User: The target is a biliverdin-producing heme oxygenase from an uncultured Tateyamaria species: MRDTFRTVLRRATHDDHERVDHMLSQLDITDHGGFGQFLGIHSTCFQAMRDATPEPSIAHAALSDMLLRIGQDLEKLSESAIVGEVPTLAPVDPLALDYVLEGSRLGTRVLKTQWMETADARVTQADRYFSMVTDAGRWREVCETLSAIDPQSPRATAIIADARALFEMFYTVSKTRIQPTDACPHRAPDA

The starting design is a 63-residue minibinder: MKKSREDYRELKAIVWYFIFGKESQAAIEFIASDGFVEYIRRHTAEELFAKLLRLAEEERRRR

A model of the two together, with the target as the first chain:
Amino acid sequence: MRDTFRTVLRRATHDDHERVDHMLSQLDITDHGGFGQFLGIHSTCFQAMRDATPEPSIAHAALSDMLLRIGQDLEKLSESAIVGEVPTLAPVDPLALDYVLEGSRLGTRVLKTQWMETADARVTQADRYFSMVTDAGRWREVCETLSAIDPQSPRATAIIADARALFEMFYTVSKTRIQPTDACPHRAPDA
Amino acid sequence: MKKSREDYRELKAIVWYFIFGKESQAAIEFIASDGFVEYIRRHTAEELFAKLLRLAEEERRRR
């Protein structure tokens, strides 16, 4: 057995993650409007994830902290909570949720450096989300737990499907907020 | 002085590769560190890739 389940999971979800990243990259997070949209998309998705997470759990606490920080930032931006439907997630395996959540928190480190280049004082003052502490030790724990999963097991199949569903939610929420009418057929009415 | 949005896309791709792909806790610890933000301000994507790869190789040798 050469590939760990972590490697199998990464390969199975790579395209889903790339699609989300490409969609979100259309937002300019140094701009008041783009940052507000970024925060609104994450608030919507994190709320759906928290609704699907049992209490108590590390994930529920992390989601609650991020949602509080986003709410504080949206208030400072003078943006009402961005109105939109919070999707209802089917129950997901806790490891799938941890993988998507904690991986995205680490990736936010690059976004923080980009955000810090803002020239807009309104964006600078809305600093609660990007001031969150990043826990590399938590990612280690998630990865160690994933590596113990038998890649051939029914649970491995469920974790993959659930992680893909979480990325799909991020994509759909992002697309709806960024390209609300016509993202797909614009290039060609017949193509 | 400031990086372009395209520069940040390349930096993100490298960071995602090390988060999800490279199985290196040393790389992750650097990404999570306070020094990471300052490093990105002063370095190119190529330099970041080389640094993270070096951290991963050094970690592997210690095992």

Where do they meet?

Model: The site is mostly helical. The binder's first helix runs past target D21, V110 and L106 toward R6 and R10. Its second lies against target R109, A136 and W139, and its third against V110 and T113. All structures and binding effects here are computed, not measured.

User: Is W16Y+I28T affinity-enhancing, affinity-reducing or neutral?

Model: Neutral, by prediction. In the binder's first helix, Y16 keeps an aromatic ring against target H17 and G107 but leaves S104. In the second, the smaller T28 still meets target L106 and A136 but leaves W139. Those losses seem affordable, and the starting sequence remains the working design.

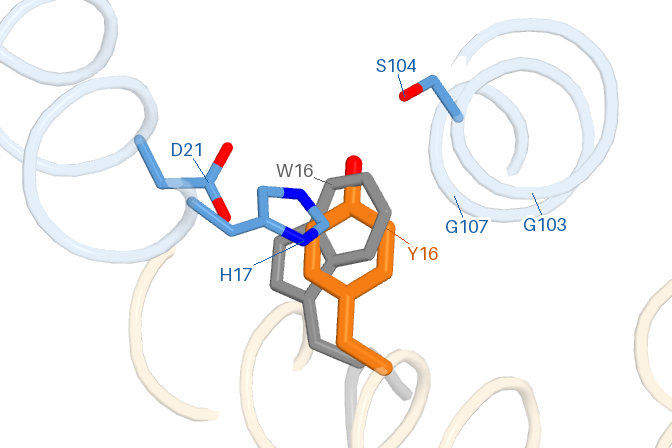
W16Y is shown near target H17 and G107, with the old side chain gray, the new one orange and target residues blue. Only one of the repeated predictions is pictured each time, with dashes for its possible hydrogen bonds; the description keeps to bonds found in a majority of the models.

User: How would L11M+E23L change the interaction?

Model: It is predicted to weaken it. Binder position 11 only grazes target V110 either way. E23, in a loop, hydrogen-bonds to target T4 and T7. Leucine lies against target R6 and C143 but cannot make those bonds, which may explain the decline.

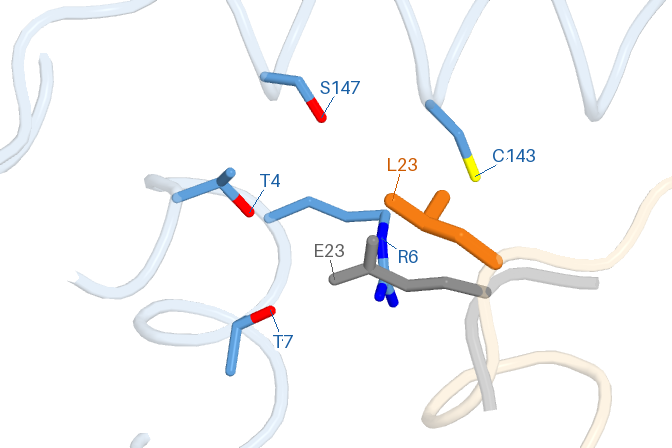
E23L is shown with target T4, R6, T7 and C143.

User: Does L11Y+V15W make this a weaker binder?

Model: Yes, much weaker in the model. Binder Y11 stays marginal, while W15 adds target G107 to valine's contact with V110, and binder W16 loses G107. A bulky indole may crowd this stretch of helix, though the tyrosine could also contribute.

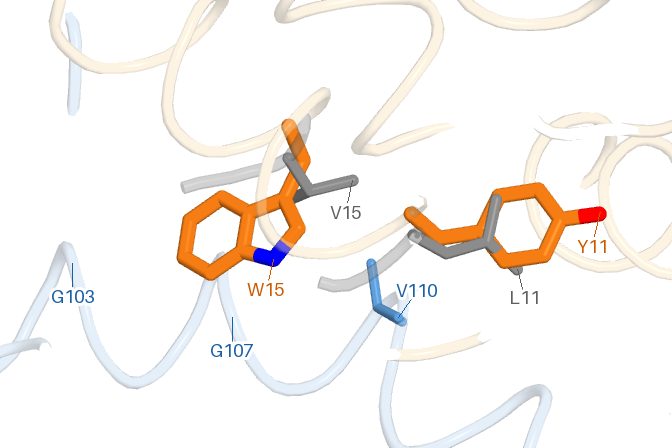
L11Y+V15W is shown with target G103, G107 and V110.

User: Does K3A+K12E hurt binding?

Model: Yes, the predicted loss is large. Binder position 3 hardly reaches target E117 before or after. K12, however, forms a salt bridge with target D21 and a hydrogen bond with S25. Glutamate loses both and puts negative charge beside D21, making it the likelier cause.

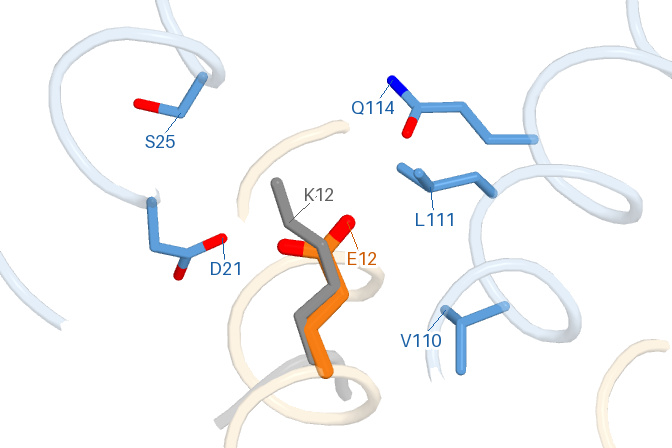
K12E is shown with target D21, S25 and V110.

User: True or false: V15A+I31F would cost the binder some binding.

Model: True, a great deal is expected to go. Binder A15 nearly loses touch with target V110. F31, in the second helix, keeps the backbone hydrogen bond to target R109 but loses isoleucine's packing against it. Either loss of nonpolar contact could matter.

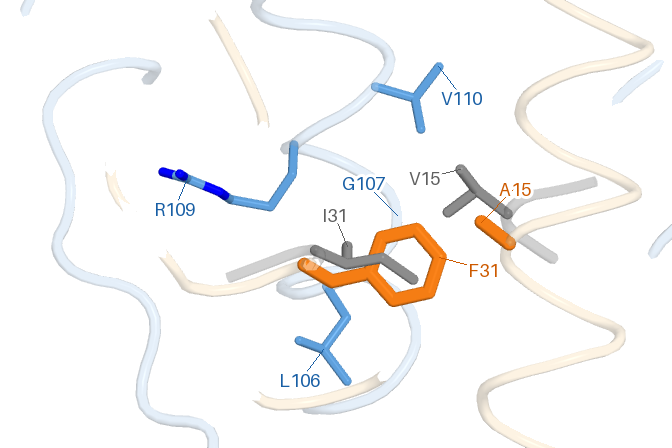
V15A+I31F is shown with target R109 and V110.

User: Does I19L+E29D give the target a stronger partner than the working design?

Model: No, a weaker one, as modelled. Binder L19 meets target L106 and W139 as isoleucine does, and the previously peripheral position 29 gains a salt bridge to target R140. Meanwhile, binder Q25 loses its hydrogen bond to target A136, and binder I28 leaves target L106. These shifts may outweigh the new charge pair.

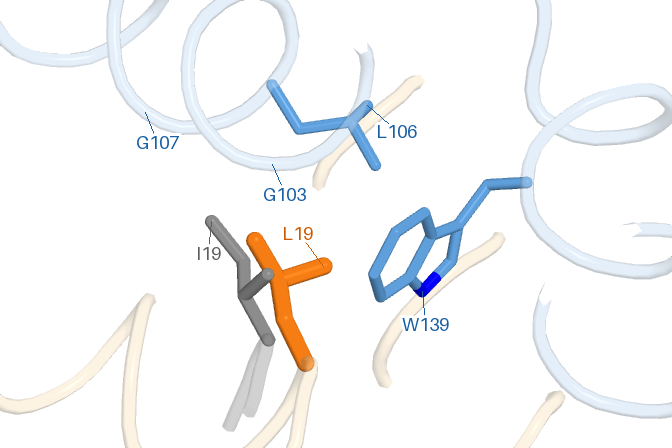
I19L is shown with target L106 and W139.

User: How would you classify G21V+I40L?

Model: As affinity-enhancing, in the prediction. Late in the binder's first helix, V21 rests against target R10, which glycine scarcely reaches. In the third helix, L40 adds target V110 to the existing T113 contact. Both extend nonpolar contact, so either may help. This candidate becomes the working design.

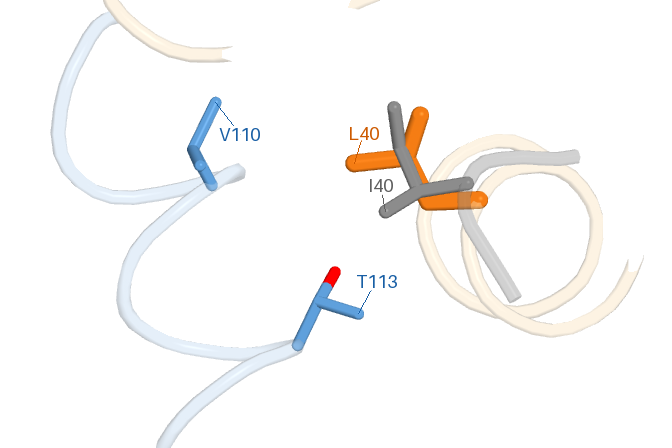
I40L is shown with target V110 and T113.

User: What would Y8W+I19V do to the interaction?

Model: The prediction is little change. Binder W8 covers the same target patch as tyrosine, V110, T113, Q114 and E117, without the hydrogen bond to E117. The shorter V19 still reaches target L106 and W139. Preserved packing seems sufficient, but neither replacement is kept.

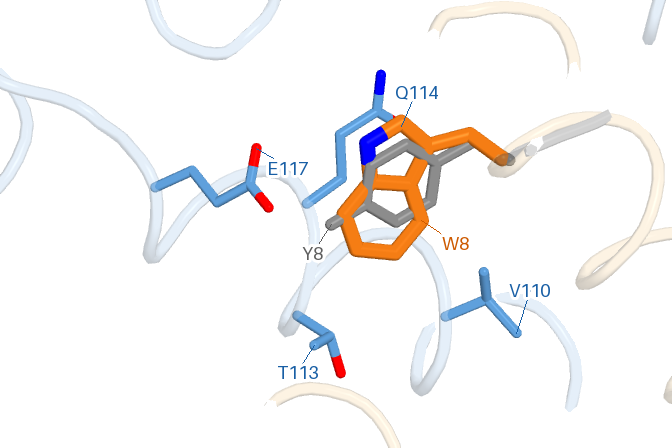
Y8W is shown with target V110, T113, Q114 and E117.

User: Is F20I+V37I a weaker binder?

Model: Yes, it is computed to be weaker. Binder F20 sits among target R10, Y99, G103 and W139, and isoleucine loses G103. In the third helix, I37 trades target T113 for R109 and M116. Binder W16 also leaves target R10 and H14, so no single cause stands out.

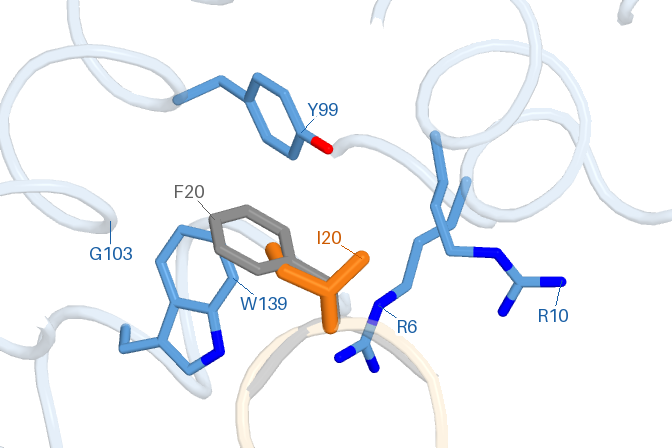
F20I is shown with target R10, Y99, G103 and W139.

User: Is K3N+I19Y harmful to binding?

Model: Yes, severely in the model. Binder N3 gains a hydrogen bond to target E117, and Y19 keeps isoleucine's partners. But binder F20 loses target G103, and binder Y8 loses packing with target T113 and E117. The large ring at 19 may push the helix out of place.

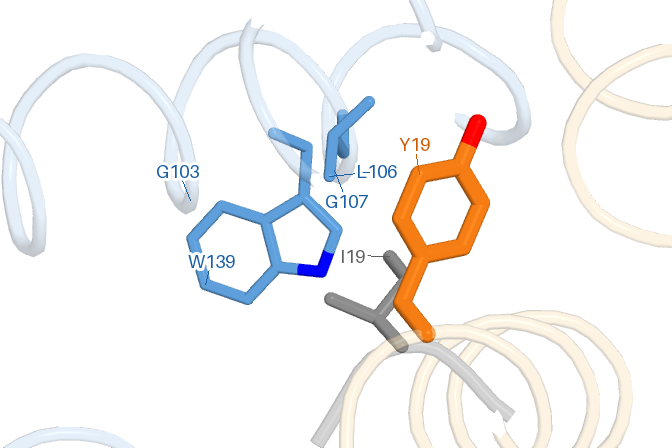
I19Y is shown with target G103, L106 and W139.

User: True or false: I19V+I28K would sacrifice some binding.

Model: False, predicted binding is retained. Binder V19 again meets target L106 and W139, though without the backbone bond to R6. K28 leaves target A136 but keeps L106 and W139, presumably using its hydrocarbon stem. The working design is unchanged.

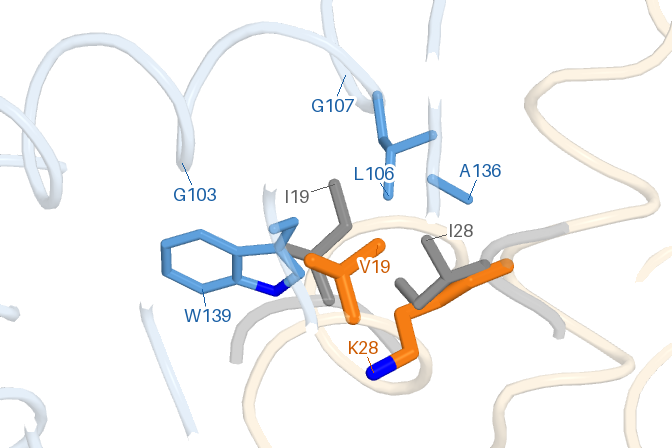
I19V+I28K is shown with target L106, A136 and W139.

User: Would F20L+I31A make a stronger partner?

Model: No, a weaker one is expected. Binder L20 keeps target R10 and W139 but loses Y99 and G103. A31 retains its backbone bond to target R109 but is too short to lie along that side chain. This pair alone cannot separate the effects.

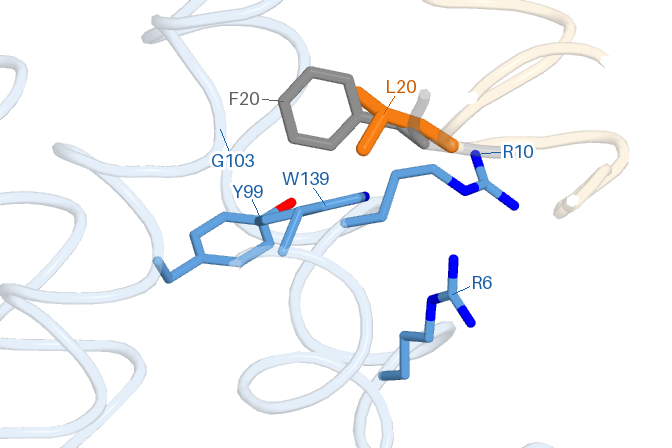
F20L is shown with target R10, Y99, G103 and W139.

User: Which class does K12R+F20L fall into?

Model: Neutral, as computed, so it is not adopted. Binder R12 preserves the salt bridge to target D21, though not the bond to S25. L20 again loses target Y99 and G103. Unless arginine compensates, this points to I31A as the costlier replacement in the previous candidate.

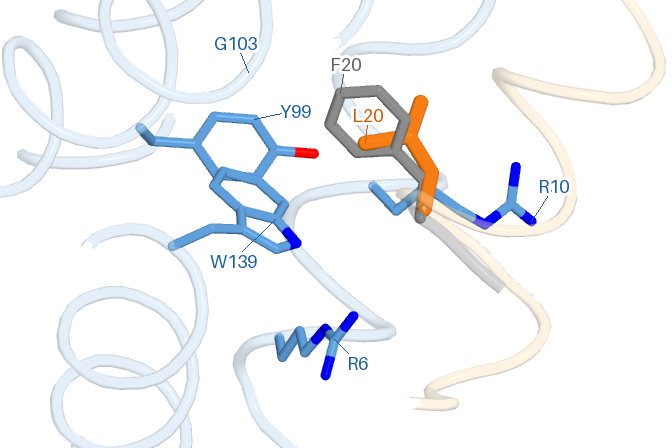
F20L is shown beside target R10, Y99 and W139.

User: How would Q25E+A32N affect the interaction?

Model: It would weaken it, according to the model. In the binder's second helix, E25 gains a salt bridge to target R140 but loses the hydrogen bond to A136 and approaches the like-charged E144. N32 adds hydrogen bonds to target T134. The new polar contacts may not repay the repulsion and the cost of shedding water.

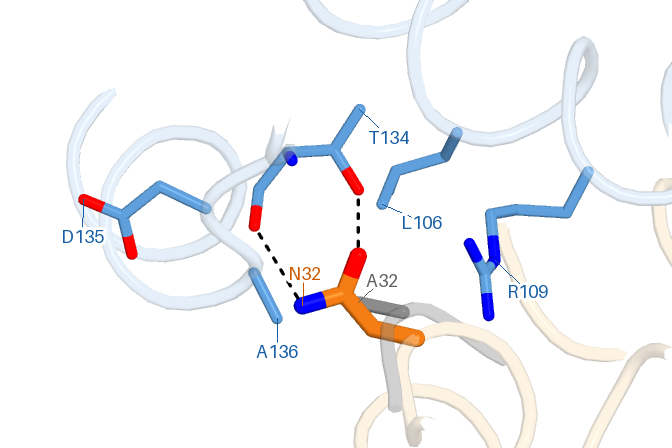
A32N is shown with target T134 and A136.

User: Does E29R+I31V leave the binder weaker?

Model: Yes, far weaker by prediction. Binder R29 stays at the edge near target A136, and V31 keeps both packing and backbone bonding with target R109. Binder Q25 loses its bond to target A136, but the contacts do not explain so large a drop.

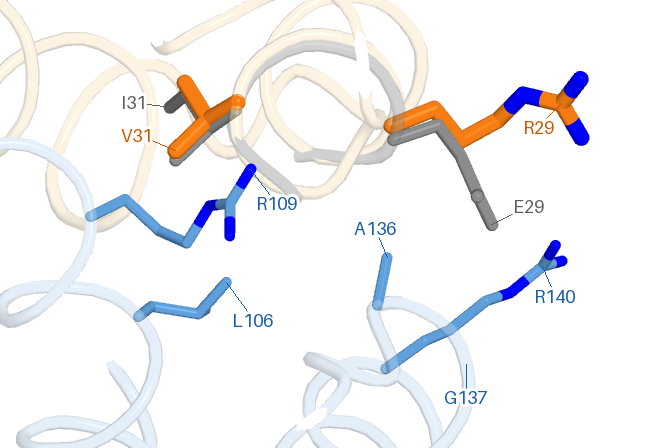
E29R+I31V is shown with target R109, A136 and R140.

User: Does binding suffer with F20N+V37L?

Model: No, modelled binding is essentially unchanged. Binder N20 keeps only target R10, while L37 trades target T113 for R109 and M116. Either the ring at 20 is dispensable or leucine offsets its loss. Neither replacement carries forward.

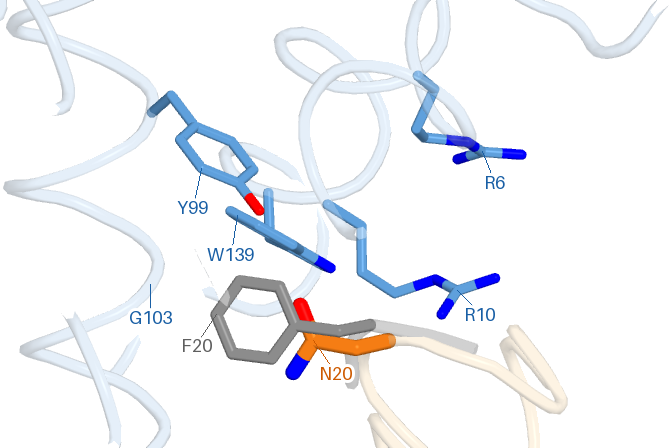
F20N is shown with target R10, Y99, G103 and W139.

User: True or false: A32K+F36Y would give up some binding.

Model: True, the predicted loss is large, though the candidate cannot be placed reliably on the target. Beforehand, binder A32 fits against target T134 and A136, and F36, in the third helix, against target R109 and V110. A long charged chain or an added hydroxyl might disrupt those fits, but that is conjecture.

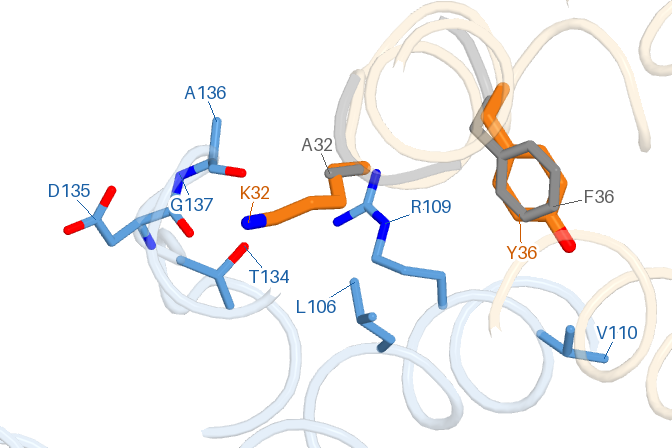
A32K+F36Y is shown, in an uncertain pose, with target R109, V110, T134 and A136.

User: Does I19A+I28A offer the target a stronger partner?

Model: Yes, a stronger one, by prediction. Both isoleucines lie against target L106 and W139. Binder A19 keeps just a backbone bond to target R6, and A28 only brushes its old partners. Elsewhere, binder R5 gains target Q26 and D28, and binder R9 meets target S25. Less bulk may let the helices settle better, though neither alanine is tested alone. This becomes the working design.

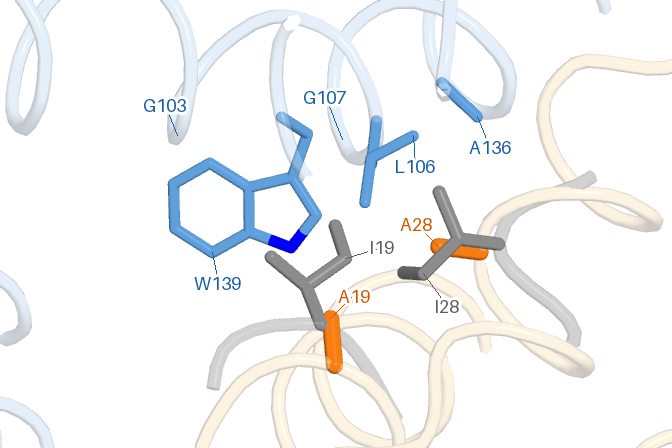
I19A+I28A is shown with target L106, A136 and W139.

User: Which design is best overall?

Model: The one carrying I19A+G21V+I28A+I40L, which has a confidently modelled interface and is predicted to bind better than the start: MKKSREDYRELKAIVWYFAFVKESQAAAEFIASDGFVEYLRRHTAEELFAKLLRLAEEERRRR

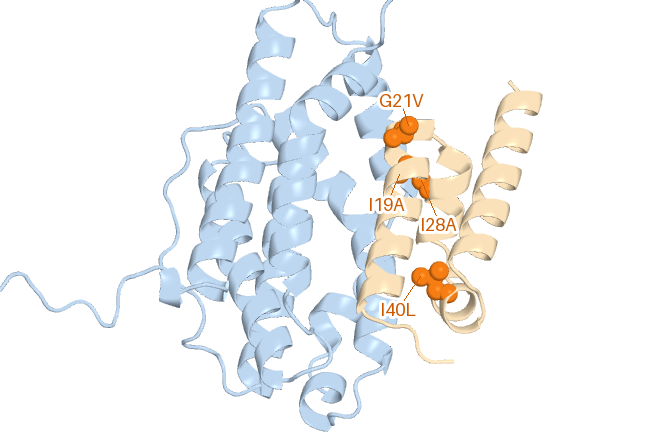
The final complex is shown with the target pale blue, the binder pale orange and the changed side chains as orange spheres.

User: What does this target want from a binder?

Model: The replacements come in pairs, so preferences at single positions are inferences. The predictions favor a positive residue at binder position 12, facing target D21, and modest nonpolar side chains at binder 15, 21, 31 and 40, against target V110, R10, R109 and T113. They favor alanines at binder 19 and 28, beside target L106 and W139, and keeping alanine at 32.

Binder Y8, W16, F20 and F36 supply aromatic packing, although 8, 16 and 20 tolerate some replacements. Binder E23 and Q25 supply hydrogen bonds that appear worth keeping.

The predictions argue against negative charge near target D21 or E144, large rings at binder 15 or 19, and replacing binder I31. They also argue against assuming that an extra salt bridge or a larger side chain will improve the fit.